Nanobody design against an Algoriphagus anti-sigma factor antagonist

The target, an anti-sigma factor antagonist from Algoriphagus: MLSLEIIKEHPHHILTLNGEIDASNSVELDDSIRKMIDDGAQSILVDGTNLHYISSAGLGVFMSYLEDFQAEGIRFIIYGLGPSVLEVFKILGLDQLISIMPDKETVIKEI

The starting nanobody: QVQLQESGGGLVQPGGSLRLSCAASGTDVGSHATGWYRQAPGKERELVASILSRGLTIYAESVEGRFTISRDNVKNTLYLQMNSLKPEDTAMYYCRDHRSNSWGQGTQVTVSS

Here is the predicted structure of the unmutated complex.
Amino acid sequence: MLSLEIIKEHPHHILTLNGEIDASNSVELDDSIRKMIDDGAQSILVDGTNLHYISSAGLGVFMSYLEDFQAEGIRFIIYGLGPSVLEVFKILGLDQLISIMPDKETVIKEI
Amino acid sequence: QVQLQESGGGLVQPGGSLRLSCAASGTDVGSHATGWYRQAPGKERELVASILSRGLTIYAESVEGRFTISRDNVKNTLYLQMNSLKPEDTAMYYCRDHRSNSWGQGTQVTVSS
Repeated sequence: MLSLEIIKEHPHHILTLNGEIDASNSVELDDSIRKMIDDGAQSILVDGTNLHYISSAGLGVFMSYLEDFQAEGIRFIIYGLGPSVLEVFKILGLDQLISIMPDKETVIKEI
Repeated sequence: QVQLQESGGGLVQPGGSLRLSCAASGTDVGSHATGWYRQAPGKERELVASILSRGLTIYAESVEGRFTISRDNVKNTLYLQMNSLKPEDTAMYYCRDHRSNSWGQGTQVTVSS
């Protein structure tokens, strides 16, 4: 089960992930990211505090947007990942491509 | 103003193949997620396959390896190639455009001997 929420805290768009991301619901993640870009987000912050599992399909959605984020100058940061999900990112080397931070307070200090 | 028109459904024997088409107007199938969903009698509409905004394809587990989604951005058309069809694939098949959250009228696929 996955629940997504977009919260606008000027100048940031925050995407909150609750539950598990697999192939069957990856399109919802894709829709949310595309909407934030189309709405003119200058920064996209992903709150992964309640994300318990992510499949390769879900990781693929994030990876597919990295070029767009760079080209449009959109700051993209994931924060709050639990240890098991963070380890998946690290094993795949995605922490070298995506800004991952421990919590929202750290993110706000950096931006 | 978005219109989605499905075609290519029909009656086919188990093991057979069909190719569904979804001609789109008023939207660009290459810019946002588009996909195929199906609804069997007495069941909820479920995802079959989707092409996401950046081109990633996803499939329901029940059809992976048998169905192939594709699109032609010049013709503005989405396709679903369905191979090795089973009676369980019998359903009304719908095309969806995620930008507008629009659905087509559907095309019936019936797999029966």

The site is mostly helical. One stretch of the target runs from loop residues Ala23 and Ser24 through Ser26 and Val27 to a charged patch of Asp30, Asp31, Arg34 and Asp38. Another supplies Ala57, Gly60, Val61, Ser64, Tyr65 and Asp68. Numbering is sequential along each chain and follows no antibody scheme. All structures and binding effects described here come from computation, not from experiment.

In the starting nanobody, CDR2 residues Leu52, Ser53, Arg54, Leu56 and Ile58 spread across both stretches. His32 in CDR1 and His98 and Arg99 in CDR3 meet the charged patch, while framework Leu47 rests against target Ser24. Each candidate carries one edit to the parent sequence, meaning the best design so far, and is compared with it.

With p.Leu56Ile, predicted binding is greatly reduced. Binder Leu56 lies against target Gly60, where the lack of a side chain lets a partner come close to the helix. With isoleucine, the nanobody cannot be placed reliably. The two residues are equal in size and both hydrophobic, so shape probably matters: isoleucine branches nearer the backbone and may fit this surface less well. Leucine stays.

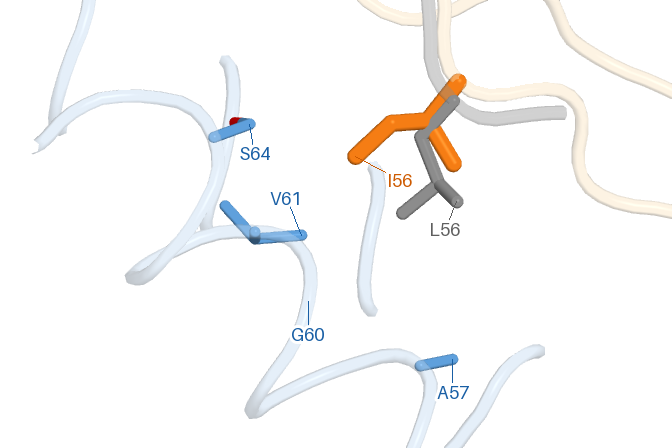
The p.Leu56Ile edit, with the old side chain in gray, the new one in orange, and target Ala57, Gly60, Val61 and Ser64 in blue. Each close-up shows one of several predicted models, with close polar atoms joined by dashes; the discussion ignores those that don't recur across predictions.

The CDR1 edit p.Ala33Pro is predicted to diminish binding. Binder Ala33 only grazes target Val27, Asp30 and Asp31. Proline sits more firmly against Val27 and Asp31, and binder Arg99 gains packing and a salt bridge with target Asp31. These added contacts do not explain the decline, although proline's constraint on the backbone could carry a cost. The edit is dropped.

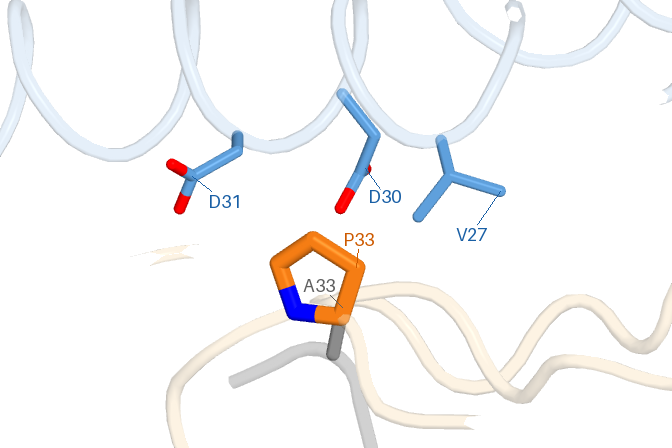
The p.Ala33Pro edit beside target Val27, Asp30 and Asp31.

In CDR3, p.His98Phe makes the modelled interaction much weaker. Binder His98 leans on target Val27 and Asp31 and forms a hydrogen bond to the aspartate, whereas the candidate has no dependable binding position. Phenylalanine keeps a flat ring but lacks the nitrogens that can donate to a carboxylate, which suggests that histidine's polarity is important here. The parent sequence stands.

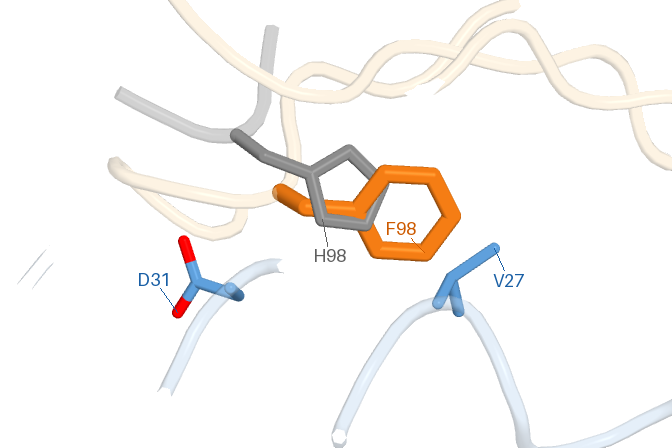
The p.His98Phe edit with target Val27 and Asp31.

The candidate p.Ile58Asn is predicted to destabilize the complex severely. Binder Ile58 makes a nonpolar contact with target Ala23, and with asparagine no convincing arrangement emerges. An amide is costly to take out of water unless it finds hydrogen-bond partners, so it is plausibly a poor neighbour for an alanine methyl group. The edit is not kept.

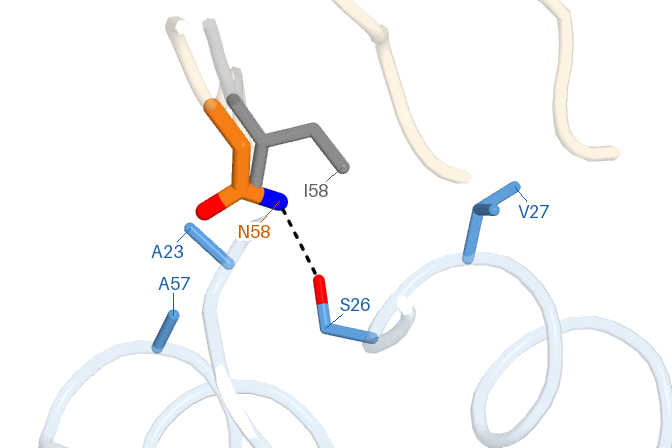
The p.Ile58Asn edit near target Ala23, Ser26, Val27 and Ala57.

At the same position, p.Ile58Phe sharply reduces predicted binding. The isoleucine contact with target Ala23 gives way to a complex too uncertain to interpret. Since phenylalanine is also nonpolar, hydrophobicity alone appears insufficient, and the rigid ring may need more room than is available. The parent sequence is retained.

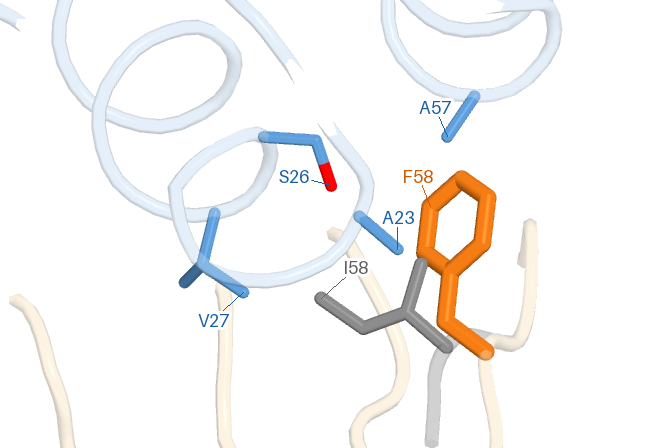
The p.Ile58Phe edit with target Ala23, Ser26, Val27 and Ala57.

For p.Ser50Leu, the modelled interaction gets far weaker. Binder Ser50, in CDR2, just brushes target Val27. Leucine might seem a natural partner for valine, yet the candidate has no well-defined placement on the target. A likely reading is that the gap accommodates serine but not a much larger side chain. Serine stays.

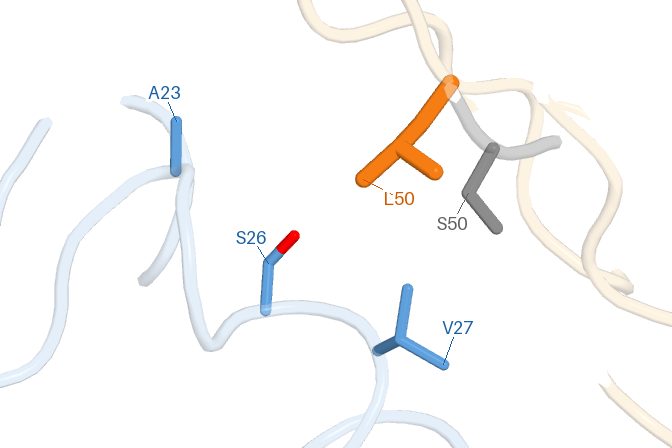
The p.Ser50Leu edit near target Ala23, Ser26 and Val27.

With p.Ala33Gly, predicted binding is reduced. Alanine's light contacts with target Val27, Asp30 and Asp31 disappear, and binder His98 loses its hydrogen bond to Asp31. Taken with the proline result, this suggests that alanine supports the local geometry, providing a methyl group without making the backbone unusually stiff or flexible. The edit is set aside.

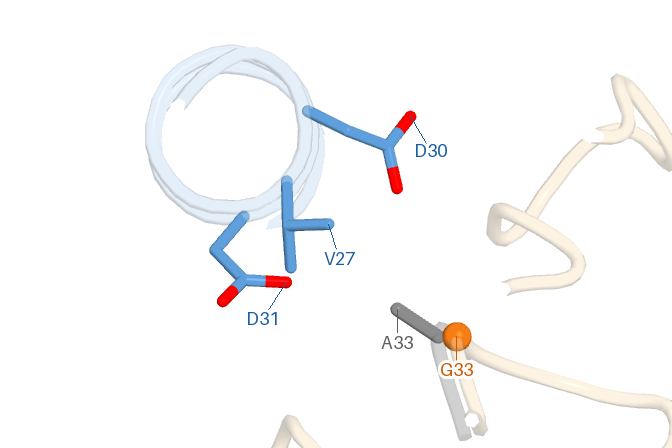
The p.Ala33Gly edit facing target Val27, Asp30 and Asp31.

The edit p.Ser50Gly is predicted to destabilize the complex. Serine's glancing contact with target Val27 is lost, and glycine makes no lasting contact of its own. The penalty is smaller than for leucine, consistent with a tight space where removing a small side chain does less harm than adding bulk. The parent sequence keeps Ser50.

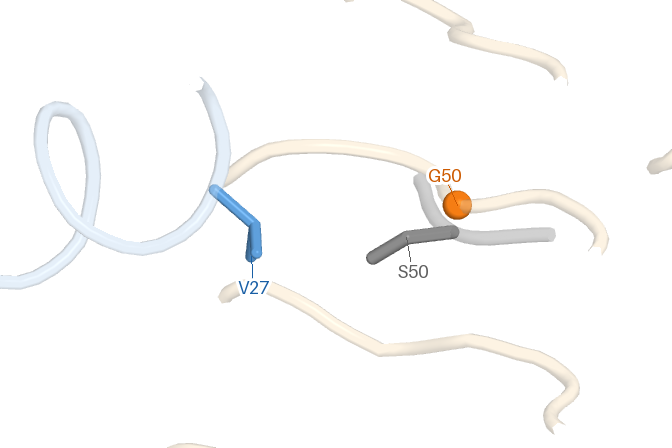
The p.Ser50Gly edit next to target Val27.

The candidate p.Ile58Tyr is predicted to diminish binding greatly. Where isoleucine rests against target Ala23, tyrosine yields no trustworthy binding arrangement. Its hydroxyl does not rescue the aromatic ring, and the similar result with phenylalanine points to size or shape as the difficulty. The edit is not carried forward.

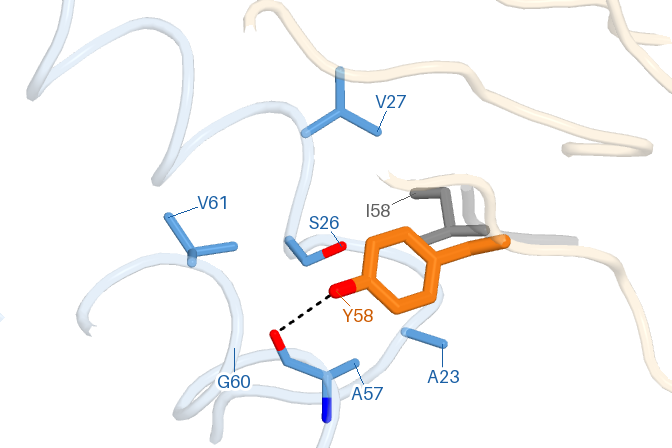
The p.Ile58Tyr edit among target Ala23, Ser26, Val27, Ala57, Gly60 and Val61.

In CDR1, p.Ser31Ile weakens the modelled interaction. Binder Ser31 has a marginal contact with target Arg34, while isoleucine has no persistent contact with the target. Elsewhere, binder Ile58 gains packing against target Ala57. The edit may simply leave a hydrophobic group exposed where a polar one is more comfortable, though the contacts give little to go on. Serine is retained.

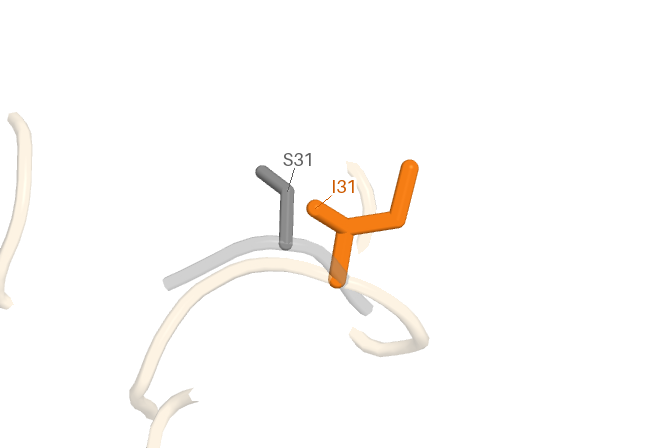
The p.Ser31Ile edit, with no target residue near enough to draw.

With p.Ser53Thr, predicted binding is strongly reduced. Binder Ser53 forms hydrogen bonds to target Asp30 through both its backbone and its side chain. Threonine preserves the hydroxyl, but the nanobody's placement becomes uncertain. Holding a carboxylate in this way demands close geometry, and the extra methyl group may crowd the site or turn the hydroxyl away. The parent sequence stands.

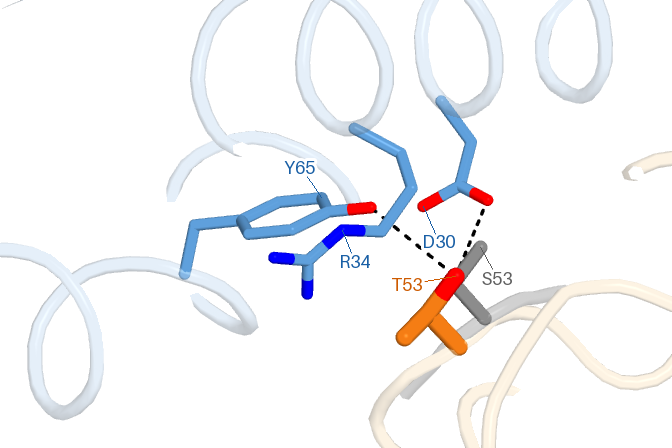
The p.Ser53Thr edit with target Asp30, Arg34 and Tyr65.

The edit p.Ser50Glu makes the modelled interaction much weaker. Serine's faint contact with target Val27 gives way to a complex with no reliable geometry. Like leucine, glutamate is probably too large, and it also brings a charge next to a nonpolar side chain. The edit is dropped.

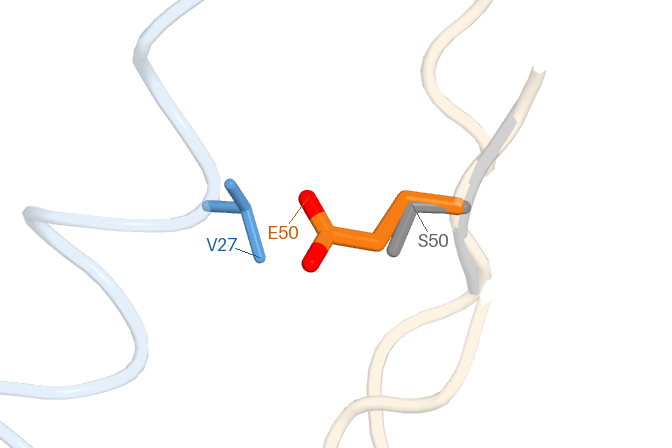
The p.Ser50Glu candidate laid onto the parent's pose, beside target Val27.

The candidate p.Leu52Pro is predicted to destabilize the complex greatly. Binder Leu52 lies across target Val27 and Asp30, and the proline version cannot be docked with confidence. Proline has less reach and restricts the backbone, so it could both remove that packing and misalign the neighbouring binder Ser53. Leucine stays.

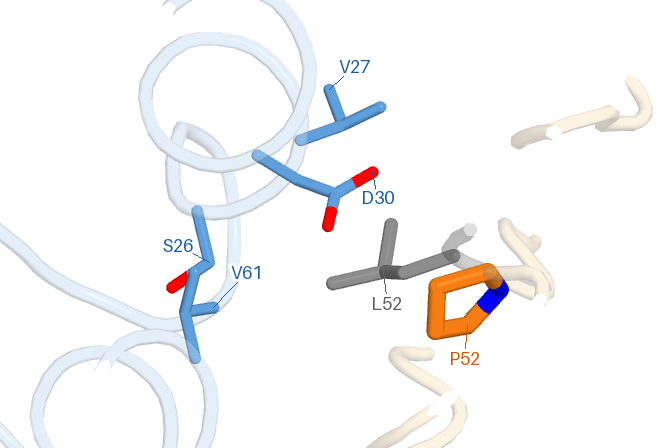
The p.Leu52Pro candidate overlaid on the parent's pose, with target Ser26, Val27, Asp30 and Val61.

With p.Ile58Val, predicted binding is improved. Isoleucine's packing against target Ala23 becomes lighter contact with Ala23, Ser26 and Ala57, and binder Ser53 gains a hydrogen bond to target Tyr65. Valine remains branched and nonpolar but is one carbon smaller, which may let CDR2 settle more comfortably. A preference for a compact hydrophobic group would also account for the results with asparagine and the aromatic rings. This candidate becomes the parent sequence.

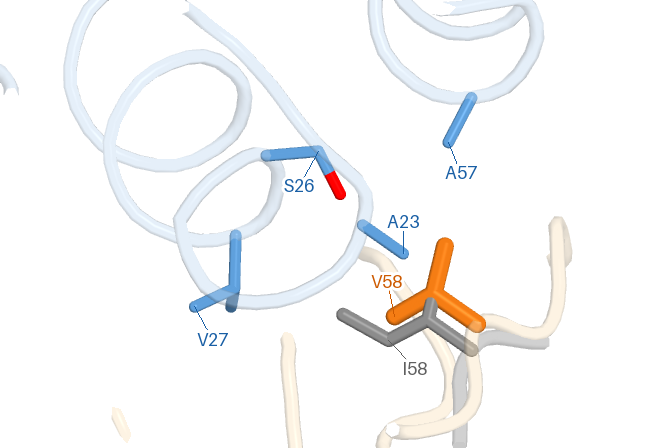
The p.Ile58Val edit near target Ala23, Ser26, Val27 and Ala57.

On this parent, p.Leu56Gly is predicted to diminish binding sharply. Binder Leu56 now covers target Gly60 and Val61, and without its side chain the nanobody finds no settled position. Together with the isoleucine result, this suggests that the patch needs a hydrophobic partner with leucine's reach and shape. The edit is not kept.

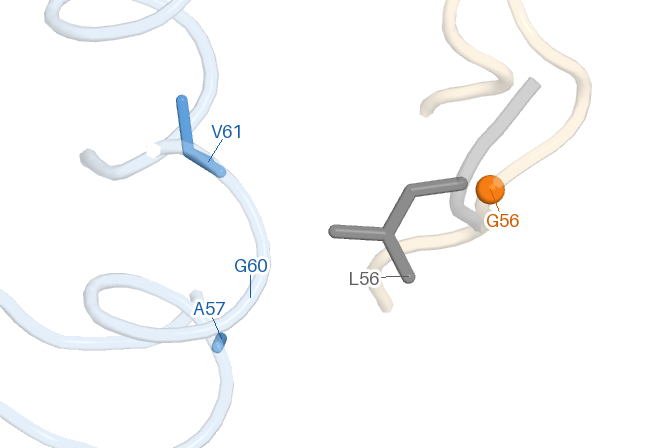
The p.Leu56Gly candidate laid onto the parent's pose, with target Ala57, Gly60 and Val61.

For p.His32Asn, the modelled interaction gets weaker. Binder His32 rests against target Arg34 and forms a hydrogen bond to Asp38. Asparagine maintains neither contact, and the bond from binder Ser53 to target Tyr65 also goes. Although asparagine can form hydrogen bonds, it probably lacks the reach and ring surface to serve both partners. Histidine is retained.

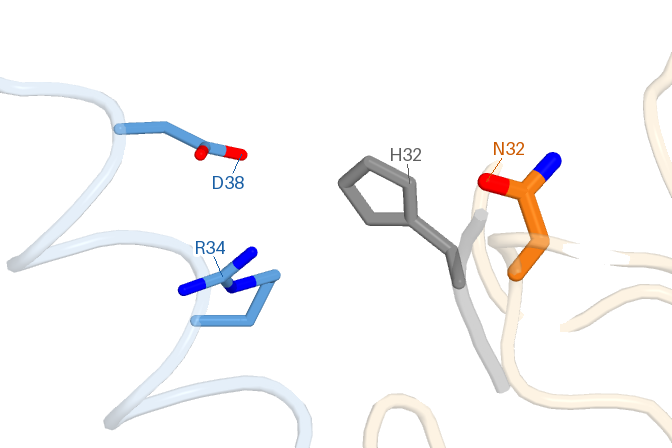
The p.His32Asn edit beside target Arg34 and Asp38.

The CDR1 edit p.Asp28Ile is predicted to boost binding. Neither aspartate nor isoleucine at binder position 28 holds a consistent contact with the target, and elsewhere binder Ser53 loses packing against target Arg34. The contacts therefore do not explain the gain. Removing a negative charge might help against a site rich in aspartates, or the loop's preferred shape might change, but both ideas are conjecture. The edit joins Val58 in the parent sequence.

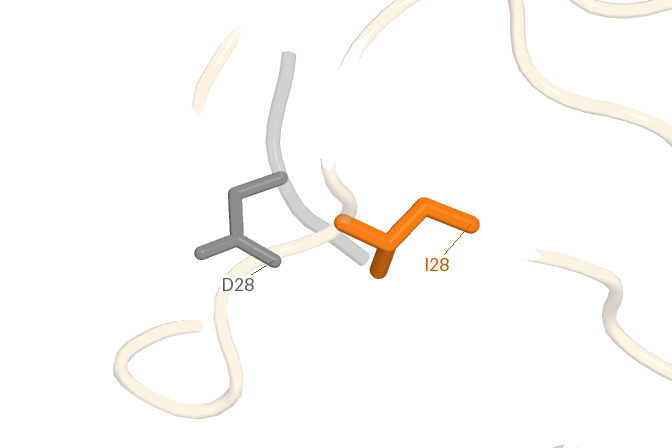
The p.Asp28Ile edit, with no target residue close enough to be shown.

With p.Arg54Lys, predicted binding is greatly reduced. Binder Arg54 lies along target Ser64, Tyr65 and Asp68 and forms a salt bridge with Asp68, despite the nearby positive charge of target Arg34. With lysine, the nanobody adopts a different pose, and the new side chain only skims target Glu67. Positive charge alone appears insufficient, and arginine's longer reach and flat guanidinium group may be what allow packing and ion pairing together. Arginine stays.

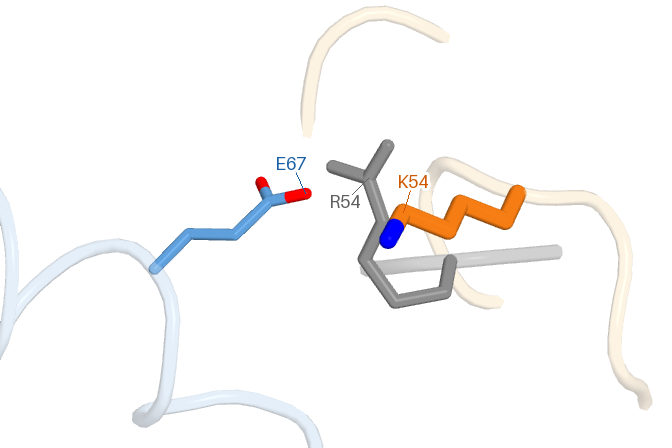
The p.Arg54Lys edit near target Glu67, with the parent laid onto the new pose.

The best design overall is p.Asp28Ile + p.Ile58Val: QVQLQESGGGLVQPGGSLRLSCAASGTIVGSHATGWYRQAPGKERELVASILSRGLTVYAESVEGRFTISRDNVKNTLYLQMNSLKPEDTAMYYCRDHRSNSWGQGTQVTVSS

Its predicted binding is much improved over the starting nanobody, and its modelled interface carries moderate confidence.

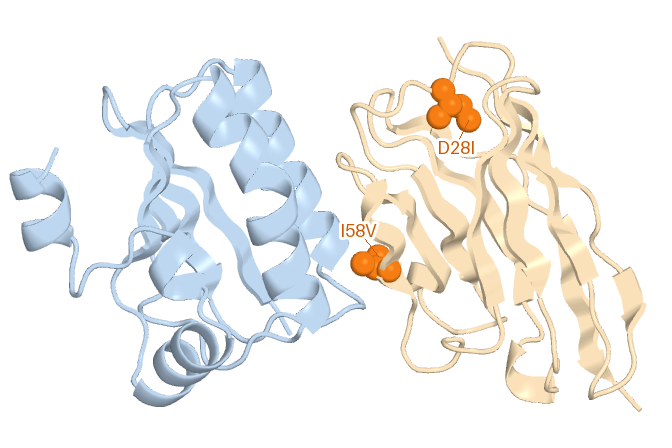
The whole final complex, with the target in pale blue, the binder in pale orange, and the side chains from p.Asp28Ile + p.Ile58Val as orange spheres.

Against this target, the predictions favor a closely fitted CDR2: Leu52 over target Val27 and Asp30, Ser53 hydrogen-bonded to target Asp30, Arg54 paired with target Asp68, and Leu56 covering target Gly60 and Val61. In the other loops they favor polar rings, with binder His32 meeting target Arg34 and Asp38, and binder His98 bonding to target Asp31. Framework Leu47 adds packing against target Ser24 and Val27, although no candidate tests it.

Around those contacts, the predictions favor small binder side chains: alanine at 33, serine at 31 and 50, and nonpolar valine at 58. They also prefer isoleucine to aspartate at 28, for reasons that remain unclear. They disfavor aromatic rings or asparagine at 58, bulk at 50, proline at 33 or 52, and glycine at 33, 50 or 56. Even conservative exchanges at 53, 54 and 56 are predicted to cost heavily, so the exact shapes of serine, arginine and leucine are worth preserving there.